The target is an acetyl-CoA sensor of the PanZ family from Halomonas, and the sequence used may be one domain of the protein. Its binding site combines strand residues with neighbouring helices and loops, and is addressed here by a helical minibinder of 93 residues.

Target sequence: MPVTLQHVDQTRWTQDPQARHDLIRIYRDADPACLAPEAAEAFVAEHLRAGNGFACALFNARLLGAVAVTSTADGTWQLSHLCVRAETRGRGVATRLLALVAADARTRAHRRLGVASPTSAEGALYARLGHEVDGDGRVLTGTPEEAP

Starting binder: MALSEEAREDLELYVRGLRFVARRSKSPNLRREAREKLAEIASASEEELEALVRSDDFEIALHLVLEDLEDGEPDSALKAFIQERLRERARRQ

Backbone model:
Amino acid sequence: MPVTLQHVDQTRWTQDPQARHDLIRIYRDADPACLAPEAAEAFVAEHLRAGNGFACALFNARLLGAVAVTSTADGTWQLSHLCVRAETRGRGVATRLLALVAADARTRAHRRLGVASPTSAEGALYARLGHEVDGDGRVLTGTPEEAP
Amino acid sequence: MALSEEAREDLELYVRGLRFVARRSKSPNLRREAREKLAEIASASEEELEALVRSDDFEIALHLVLEDLEDGEPDSALKAFIQERLRERARRQ
């Protein structure tokens, strides 16, 4: 079945041990090209404790990838720490996740997407969504596109 | 569109892995998902199964089943068979 979007907030983190396990694994075992935090569990717990969330790629009841989401007062979801499991690299999981996040932000949440200082790898993926540069960041302006 | 012998073999390994997960996973969500996937496979046409096995998503599914076998009480023969198939599929890309 296809990859779908699952948001993980503090409530799901505390109530869904499988989601907790998978999210920690994504960041602990991330592709070396990803800017993964050194202490995956602490990073996730702190981000959630601050009232933020993760947008995750769900496949067959497992999370394959995640991006950290911070809501800002100007109506933007700021994205950071986009990571996928090393075993799924090159299979389009990150691209599919970003497309799902962009669609969800536009159609359900009514939020713009932003990034600050993406890595080169993240920059290539974000460029597929279209963007405008504002100051030291990028605002993603595009509509999700299906990868070939 | 007949199901090829190679696809049948890969599908059988996937089904064996799903049966383990459905029976032995400590995660209720994973047990339920495995049962649902087994039902979908049982009702699918050979054309649908050939397309499934040939997809990139099938390789992701095999990797996840392998992880579930490693996280549970291991069946080392099944794990070895799945690992070998994943290596062969990677060489053909």
């Amino acid at each position: 079945m296809p990859v779908t979007l699952q948001h993980v907030d503090q409530t799901r983190w505390t109530q869904d041990p499988q989601a907790r396990h998978d999210l920690i694994r994504i960041y602990r075992d991330a592709d070396p090209a990803c800017l993964a935090p050194e202490a995956a569990e602490a990073f996730v717990a702190e981000h959630l404790r601050a009232g933020n969330g993760f947008a995750c790629a769900l496949f067959n009841a497992r999370l394959l990838g995640a991006v950290a989401v911070t809501s800002t007062a100007d109506g933007t979801w700021q994205l950071s720490h986009l990571c996928v499991r090393a075993e799924t690299r090159g299979r389009g999981v990150a691209t599919r996740l970003l497309a799902l996040v962009a669609a969800d932000a536009r159609t359900r949440a009514h939020r713009r997407l932003g990034v600050a200082s993406p890595t080169s790898a993240e920059g290539a993926l974000y460029a597929r969504l279209g963007h405008e540069v504002d100051g030291d960041g990028r605002v993603l302006t595009g509509t999700p596109e299906e990868a070939p | 569109m007949a199901l090829s012998e190679e696809a049948r073999e890969d599908l059988e390994l996937y089904v064996r892995g799903l049966r383990f997960v459905a029976r032995r996973s400590k995660s209720p969500n994973l047990r339920r998902e495995a049962r649902e996937k087994l039902a979908e496979i049982a009702s699918a046409s050979e054309e649908e199964l050939e397309a499934l096995v040939r997809s990139d998503d099938f390789e992701i599914a095999l990797h996840l089943v392998l992880e579930d076998l490693e996280d549970g009480e291991p069946d080392s023969a099944l794990k070895a068979f799945i690992q070998e198939r994943l290596r062969e599929r990677a060489r053909r890309q």

All structures are computed, and every statement about binding rests on a prediction of interface quality, not on measurement. In the starting model, binder helix 4 lies across the target's Phe59 and Leu64, which are bordered by Arg25, Arg62, Arg85, Arg91 and Arg96. Binder helix 2 meets the target's Gln18 and its Asn60–Ala61 loop. Each variant is made from the running best, initially the starting binder, and compared with it.

D71A is predicted to make no real difference. Neither Asp nor Ala at this position in binder helix 4 keeps a steady contact with the target, so the carboxylate appears dispensable. The edit is not carried forward.

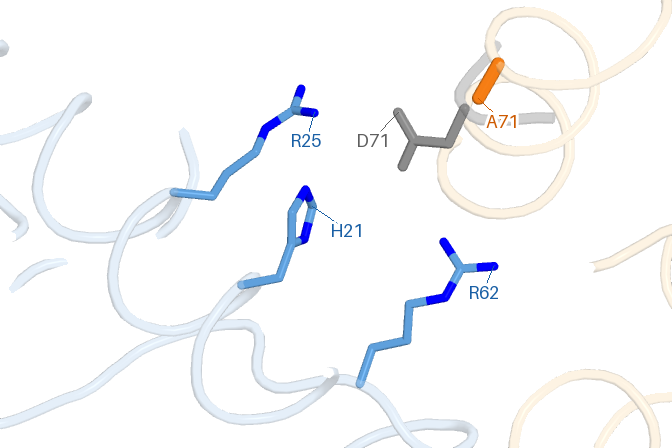
D71A near target His21, Arg25 and Arg62, with the old side chain in gray, the new one in orange and target residues in blue. These views use one predicted model apiece and draw its polar contacts as dashes; the discussion ignores those that don't recur across predictions.

N29K/E33Q, in binder helix 2, scores level with the running best and is set aside. Where Asn29 only grazed the target, Lys29 forms a salt bridge with target Asp16 and rests against Gln18 and Ala61. Binder Gln33 retains the glutamate's contacts with target Asn60 and Ala61. Losses elsewhere, including the hydrogen bond from binder Lys37 to target Asn60, may offset the gains.

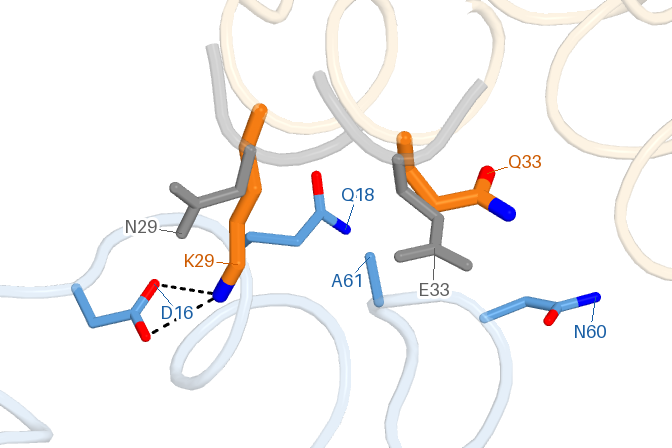
N29K/E33Q with target Asp16, Gln18, Asn60 and Ala61.

D56T/I60H is predicted to be severely damaging, and the binder can no longer be placed reliably. In helix 4, binder Asp56 only brushed target Arg91, whereas Ile60 sat among target Phe59, Leu64, Thr88 and Arg91. A polar ring plausibly suits that largely nonpolar surface poorly, but this variant cannot separate the two edits.

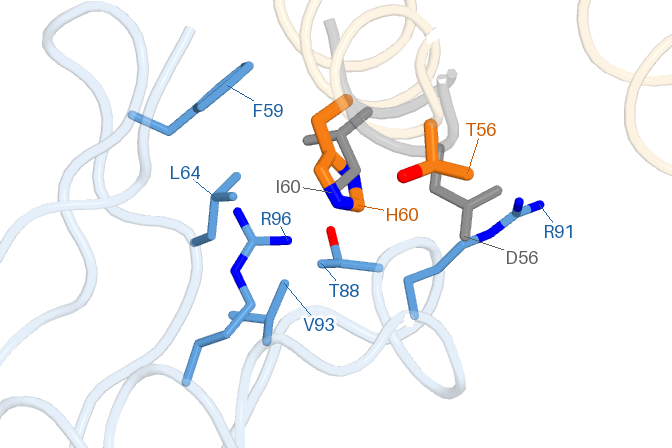
D56T/I60H with target Phe59, Leu64, Thr88 and Arg91.

L30A/E33L scores below the running best. Binder Leu30 reached from helix 2 to target Gln18, Ala61 and Arg62, while the small Ala30 hardly reaches even Gln18. Binder Leu33 keeps target Ala61 but loses Asn60. Thinner packing along this edge is a likely cause, although either edit could be responsible.

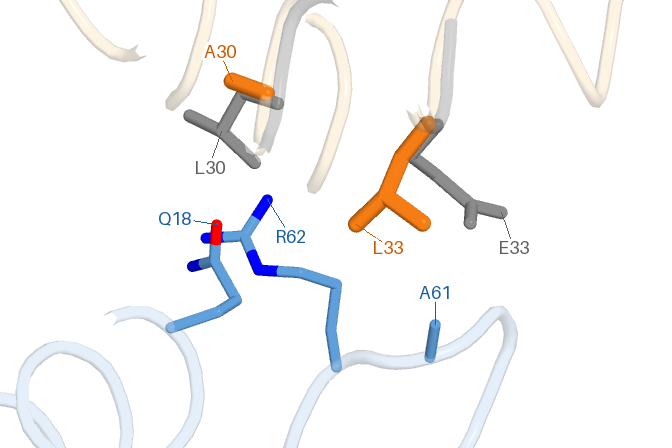
L30A/E33L with target Gln18, Ala61 and Arg62, the old binder superposed on the new pose.

A61E is expected to hurt. The methyl group of binder Ala61, in helix 4, lay against target Phe59, but the glutamate loses that contact and merely skims target Asn60. The pose shifts, and despite some gains along helix 4, binder Leu30 parts from target Ala61 and Arg62. A larger, charged side chain seems hard to accommodate beside the aromatic ring.

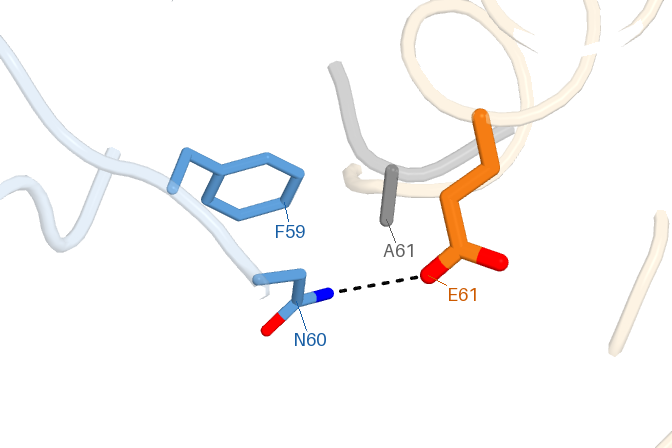
A61E with target Phe59 and Asn60.

I60H on its own also scores below the running best. Binder His60 touches the same target residues as the isoleucine (Phe59, Leu64, Thr88 and Arg91), while the hydrogen bond from binder Lys37 to target Asn60 disappears. The likely problem is the nature of the contact, since a flat, polar imidazole replaces an aliphatic chain. The decline is smaller than with D56T/I60H, suggesting that D56T contributed there.

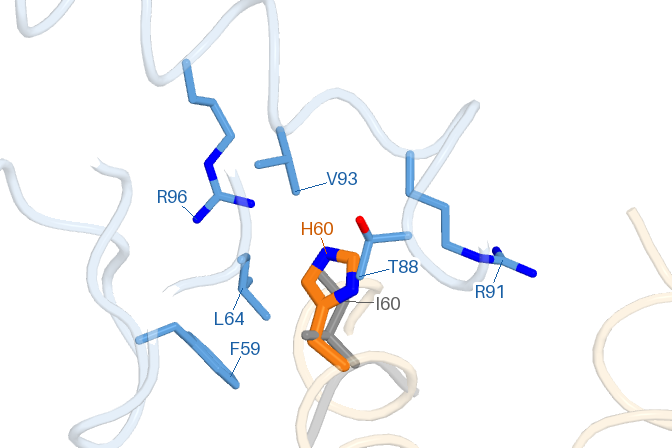
I60H with target Phe59, Leu64, Thr88 and Arg91.

E40I is predicted to be damaging. Position 40 in binder helix 2 has no persistent target contact with either side chain, and the only change is a new contact between binder Leu52 and target Met1. The contacts do not explain the result.

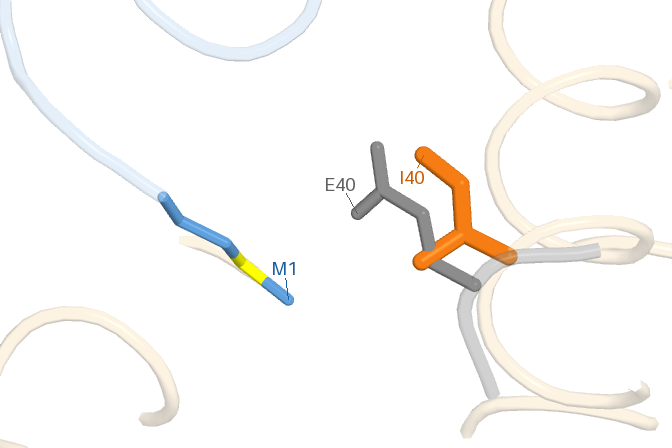
E40I with target Met1.

Y14F/L64S/E67L scores far below the running best and yields no dependable model of the complex. Binder Tyr14, in helix 1, had only a marginal contact with target Asn60. In helix 4, binder Leu64 covered target Phe59, Arg62 and Leu64, and binder Glu67 formed salt bridges with target Arg25, Arg62 and Arg85. Removing both nonpolar bulk and complementary charge probably accounts for the collapse, though no edit is isolated.

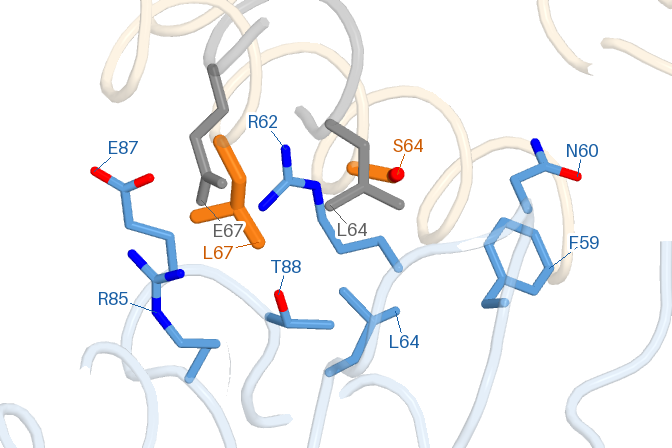
The L64S and E67L edits with target Phe59, Arg62, Leu64 and Arg85.

E33P is expected to hurt. Binder residue 33 trades target Asn60 and Ala61 for Gln18, and binder Leu30 loses its hold on target Gln18, Ala61 and Arg62. Proline lacks the backbone NH that helical hydrogen bonding requires, so it may distort helix 2 and displace the neighbouring side chains.

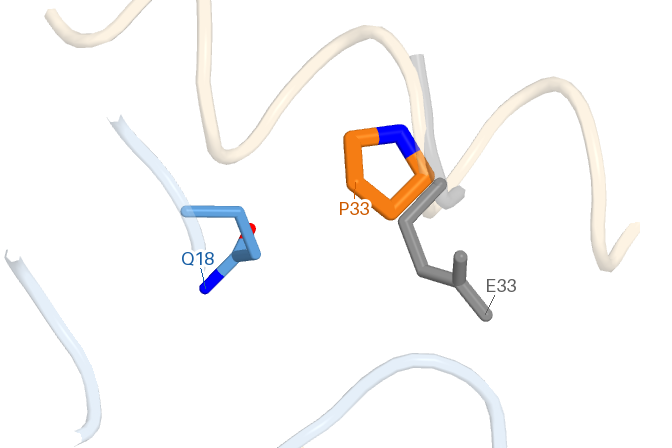
E33P with target Gln18, the old binder superposed on the new pose.

Q93R is predicted to be advantageous and becomes the running best. The binder's C-terminal glutamine scarcely met target Arg91. The longer arginine lies along that residue and donates a hydrogen bond to the backbone of target Gly90, while binder Leu52 gains contact with target Met1. These additions apparently outweigh the cost of bringing positive charges together.

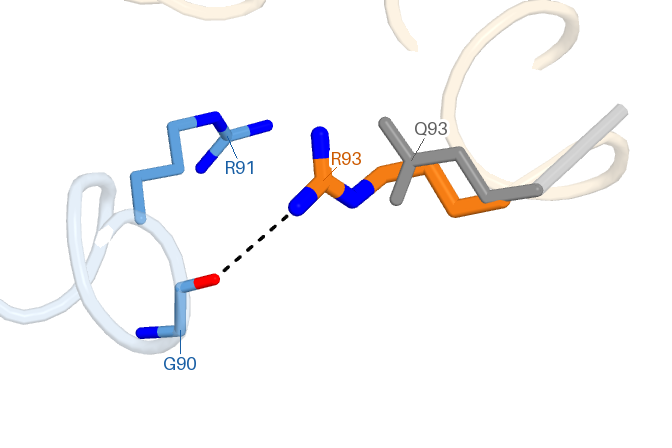
Q93R with target Gly90 and Arg91.

A61V is predicted to be tolerated, without gain, and is not kept. Binder Val61 preserves the contact with target Phe59. Nearby, a salt bridge forms between binder Asp56 and target Arg91 as the one between binder Asp57 and target Arg96 is lost. Together with A61E, this suggests that the position accepts a little more bulk if it remains nonpolar.

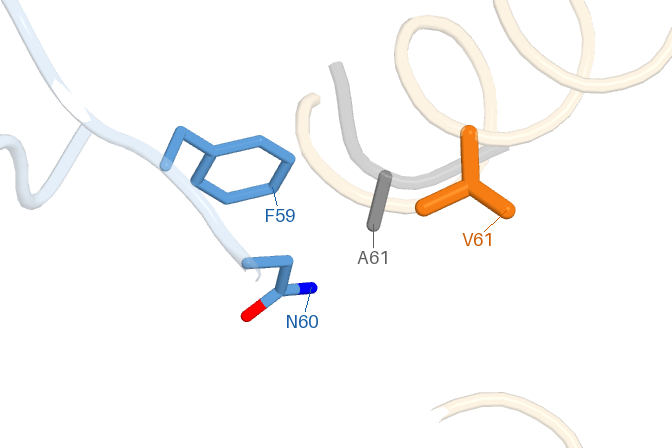
A61V with target Phe59 and Asn60.

L52R/E67D scores below the running best. In binder helix 3, Arg52 gives up the leucine's contact with target Met1. Binder Asp67, a methylene shorter than glutamate, still pairs with target Arg25 and Arg85 but no longer with Arg62. The hydrogen bond from binder Arg93 to target Gly90 is among the other losses. Shorter reach at position 67 and lost packing at position 52 could each contribute.

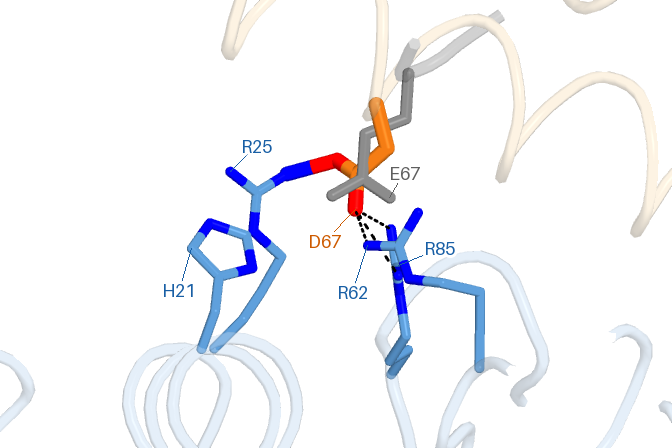
The E67D edit with target His21, Arg25, Arg62 and Arg85.

E33N/L64M is expected to help, and both edits are carried forward. Binder Asn33 holds the same contacts with target Asn60 and Ala61 using a shorter, neutral side chain. Binder Met64 stays against target Arg62 and Leu64 but leaves Phe59, and binder Glu67 adds packing with target Arg62. These modest changes neither explain the gain clearly nor show which edit supplies it.

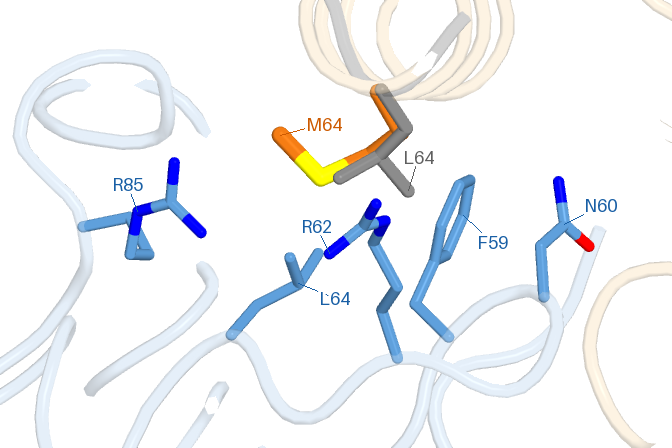
The L64M edit with target Phe59, Arg62 and Leu64.

N29D scores above the running best and replaces it. Binder Asn29 was only in slight contact with target Asp16 and Ala61, and the aspartate now puts a negative charge near target Asp16, which would ordinarily be unfavorable. The contacts offer no explanation. Aspartate often stabilizes the N-terminal end of a helix, so an effect within binder helix 2 is possible.

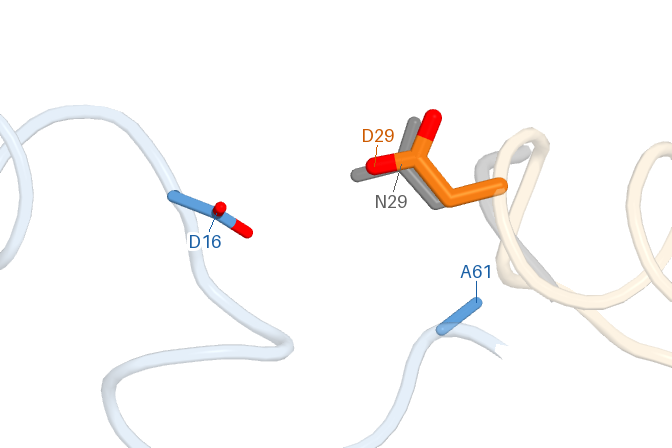
N29D with target Asp16 and Ala61.

L30V/K37Q/M64L is predicted to be advantageous and is adopted. Binder Val30, though smaller than leucine, keeps target Gln18, Ala61 and Arg62. Binder Gln37 remains peripheral, brushing target Met1 and Asn60. Restoring binder Leu64 recovers the contact with target Phe59, and binder Asp57 gains one with target Met1. Fuller coverage of the nonpolar surface may be the reason, but the credit cannot be assigned to one edit.

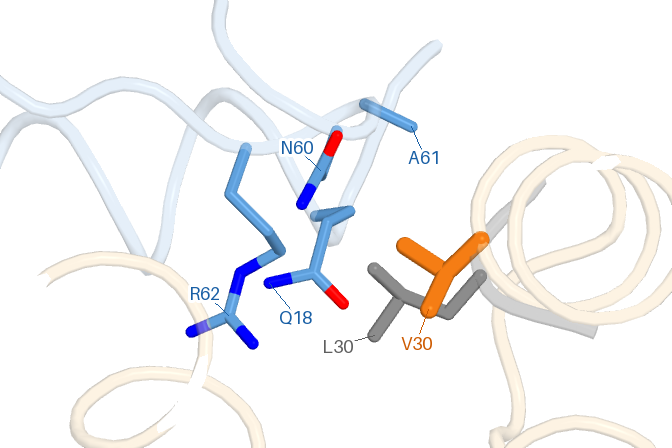
The L30V edit with target Gln18, Ala61 and Arg62.

D56K scores about the same as the running best, which stands. Binder Asp56 now rests against target Arg91, whereas the lysine makes only glancing contact, and the hydrogen bond from binder Arg93 to target Gly90 is lost. Tolerance of a charge reversal suggests that neither the acid at position 56 nor that hydrogen bond is essential in this design.

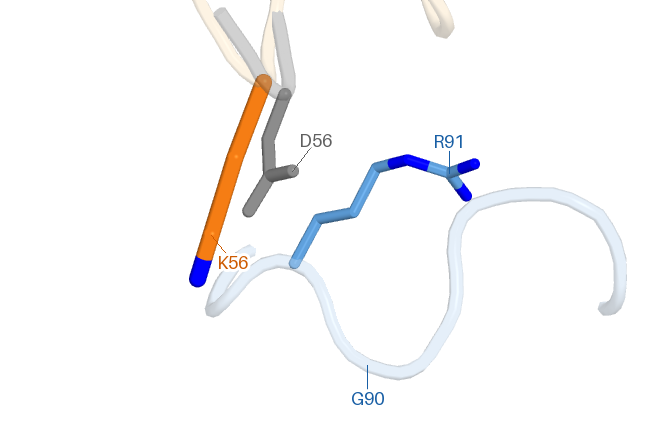
D56K with target Gly90 and Arg91.

I60M is predicted to be neutral and is not retained. Binder Met60 keeps target Phe59, Leu64, Thr88 and Arg91 and extends to Val93. Set against I60H, the result implies that nonpolar character matters here more than exact shape or extra reach.

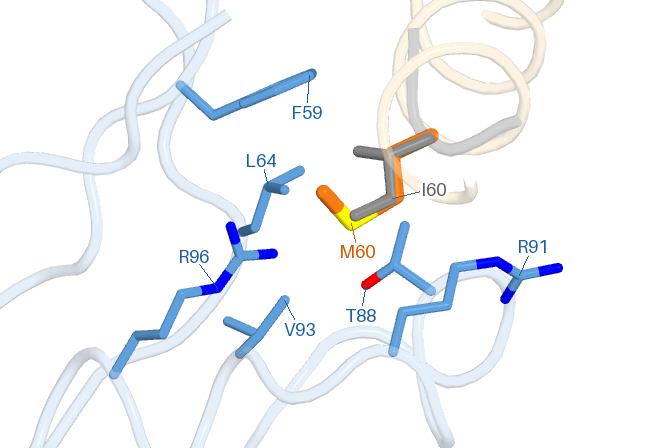
I60M with target Phe59, Leu64, Thr88, Arg91 and Val93.

The overall best design carries N29D/L30V/E33N/K37Q/Q93R, with binder position 64 back at leucine. It scores far above the starting binder, and its interface is predicted with confidence.

Final binder: MALSEEAREDLELYVRGLRFVARRSKSPDVRRNAREQLAEIASASEEELEALVRSDDFEIALHLVLEDLEDGEPDSALKAFIQERLRERARRR

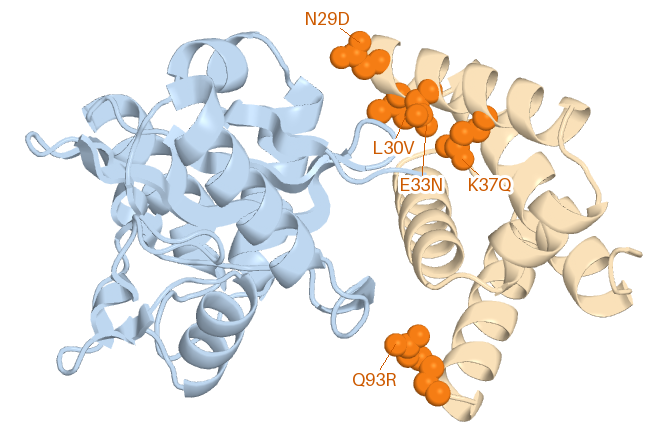
The final complex, with the target in pale blue, the binder in pale orange and side chains that differ from the start as orange spheres.

For this target, the predictions favor a helix that presents nonpolar side chains to Phe59 and Leu64: Ile or Met at binder position 60, Ala or Val at 61, and Leu or Met at 64. Acidic residues around this core complement the target's arginines. Binder Glu67 reaches target Arg25, Arg62 and Arg85, although it was only edited alongside other positions. Binder Asp57, Glu59 and Asp68, never varied, pair with target Arg96, Arg91 and Arg62, respectively.

At the edges, the higher-scoring designs have an intact helix 2, with Val or Leu at binder position 30 against target Gln18, Ala61 and Arg62, and polar Asn33 beside target Asn60. The predictions also favor Asp at binder position 29, for unclear reasons, and Arg at 93 by the target's Gly90–Arg91 loop, while binder positions 56 and 71 show some latitude. They disfavor His at binder position 60, Glu at 61, Pro at 33 and Ile at 40, as well as combinations that strip bulk from 30 or 64 or that shorten or remove the acid at 67.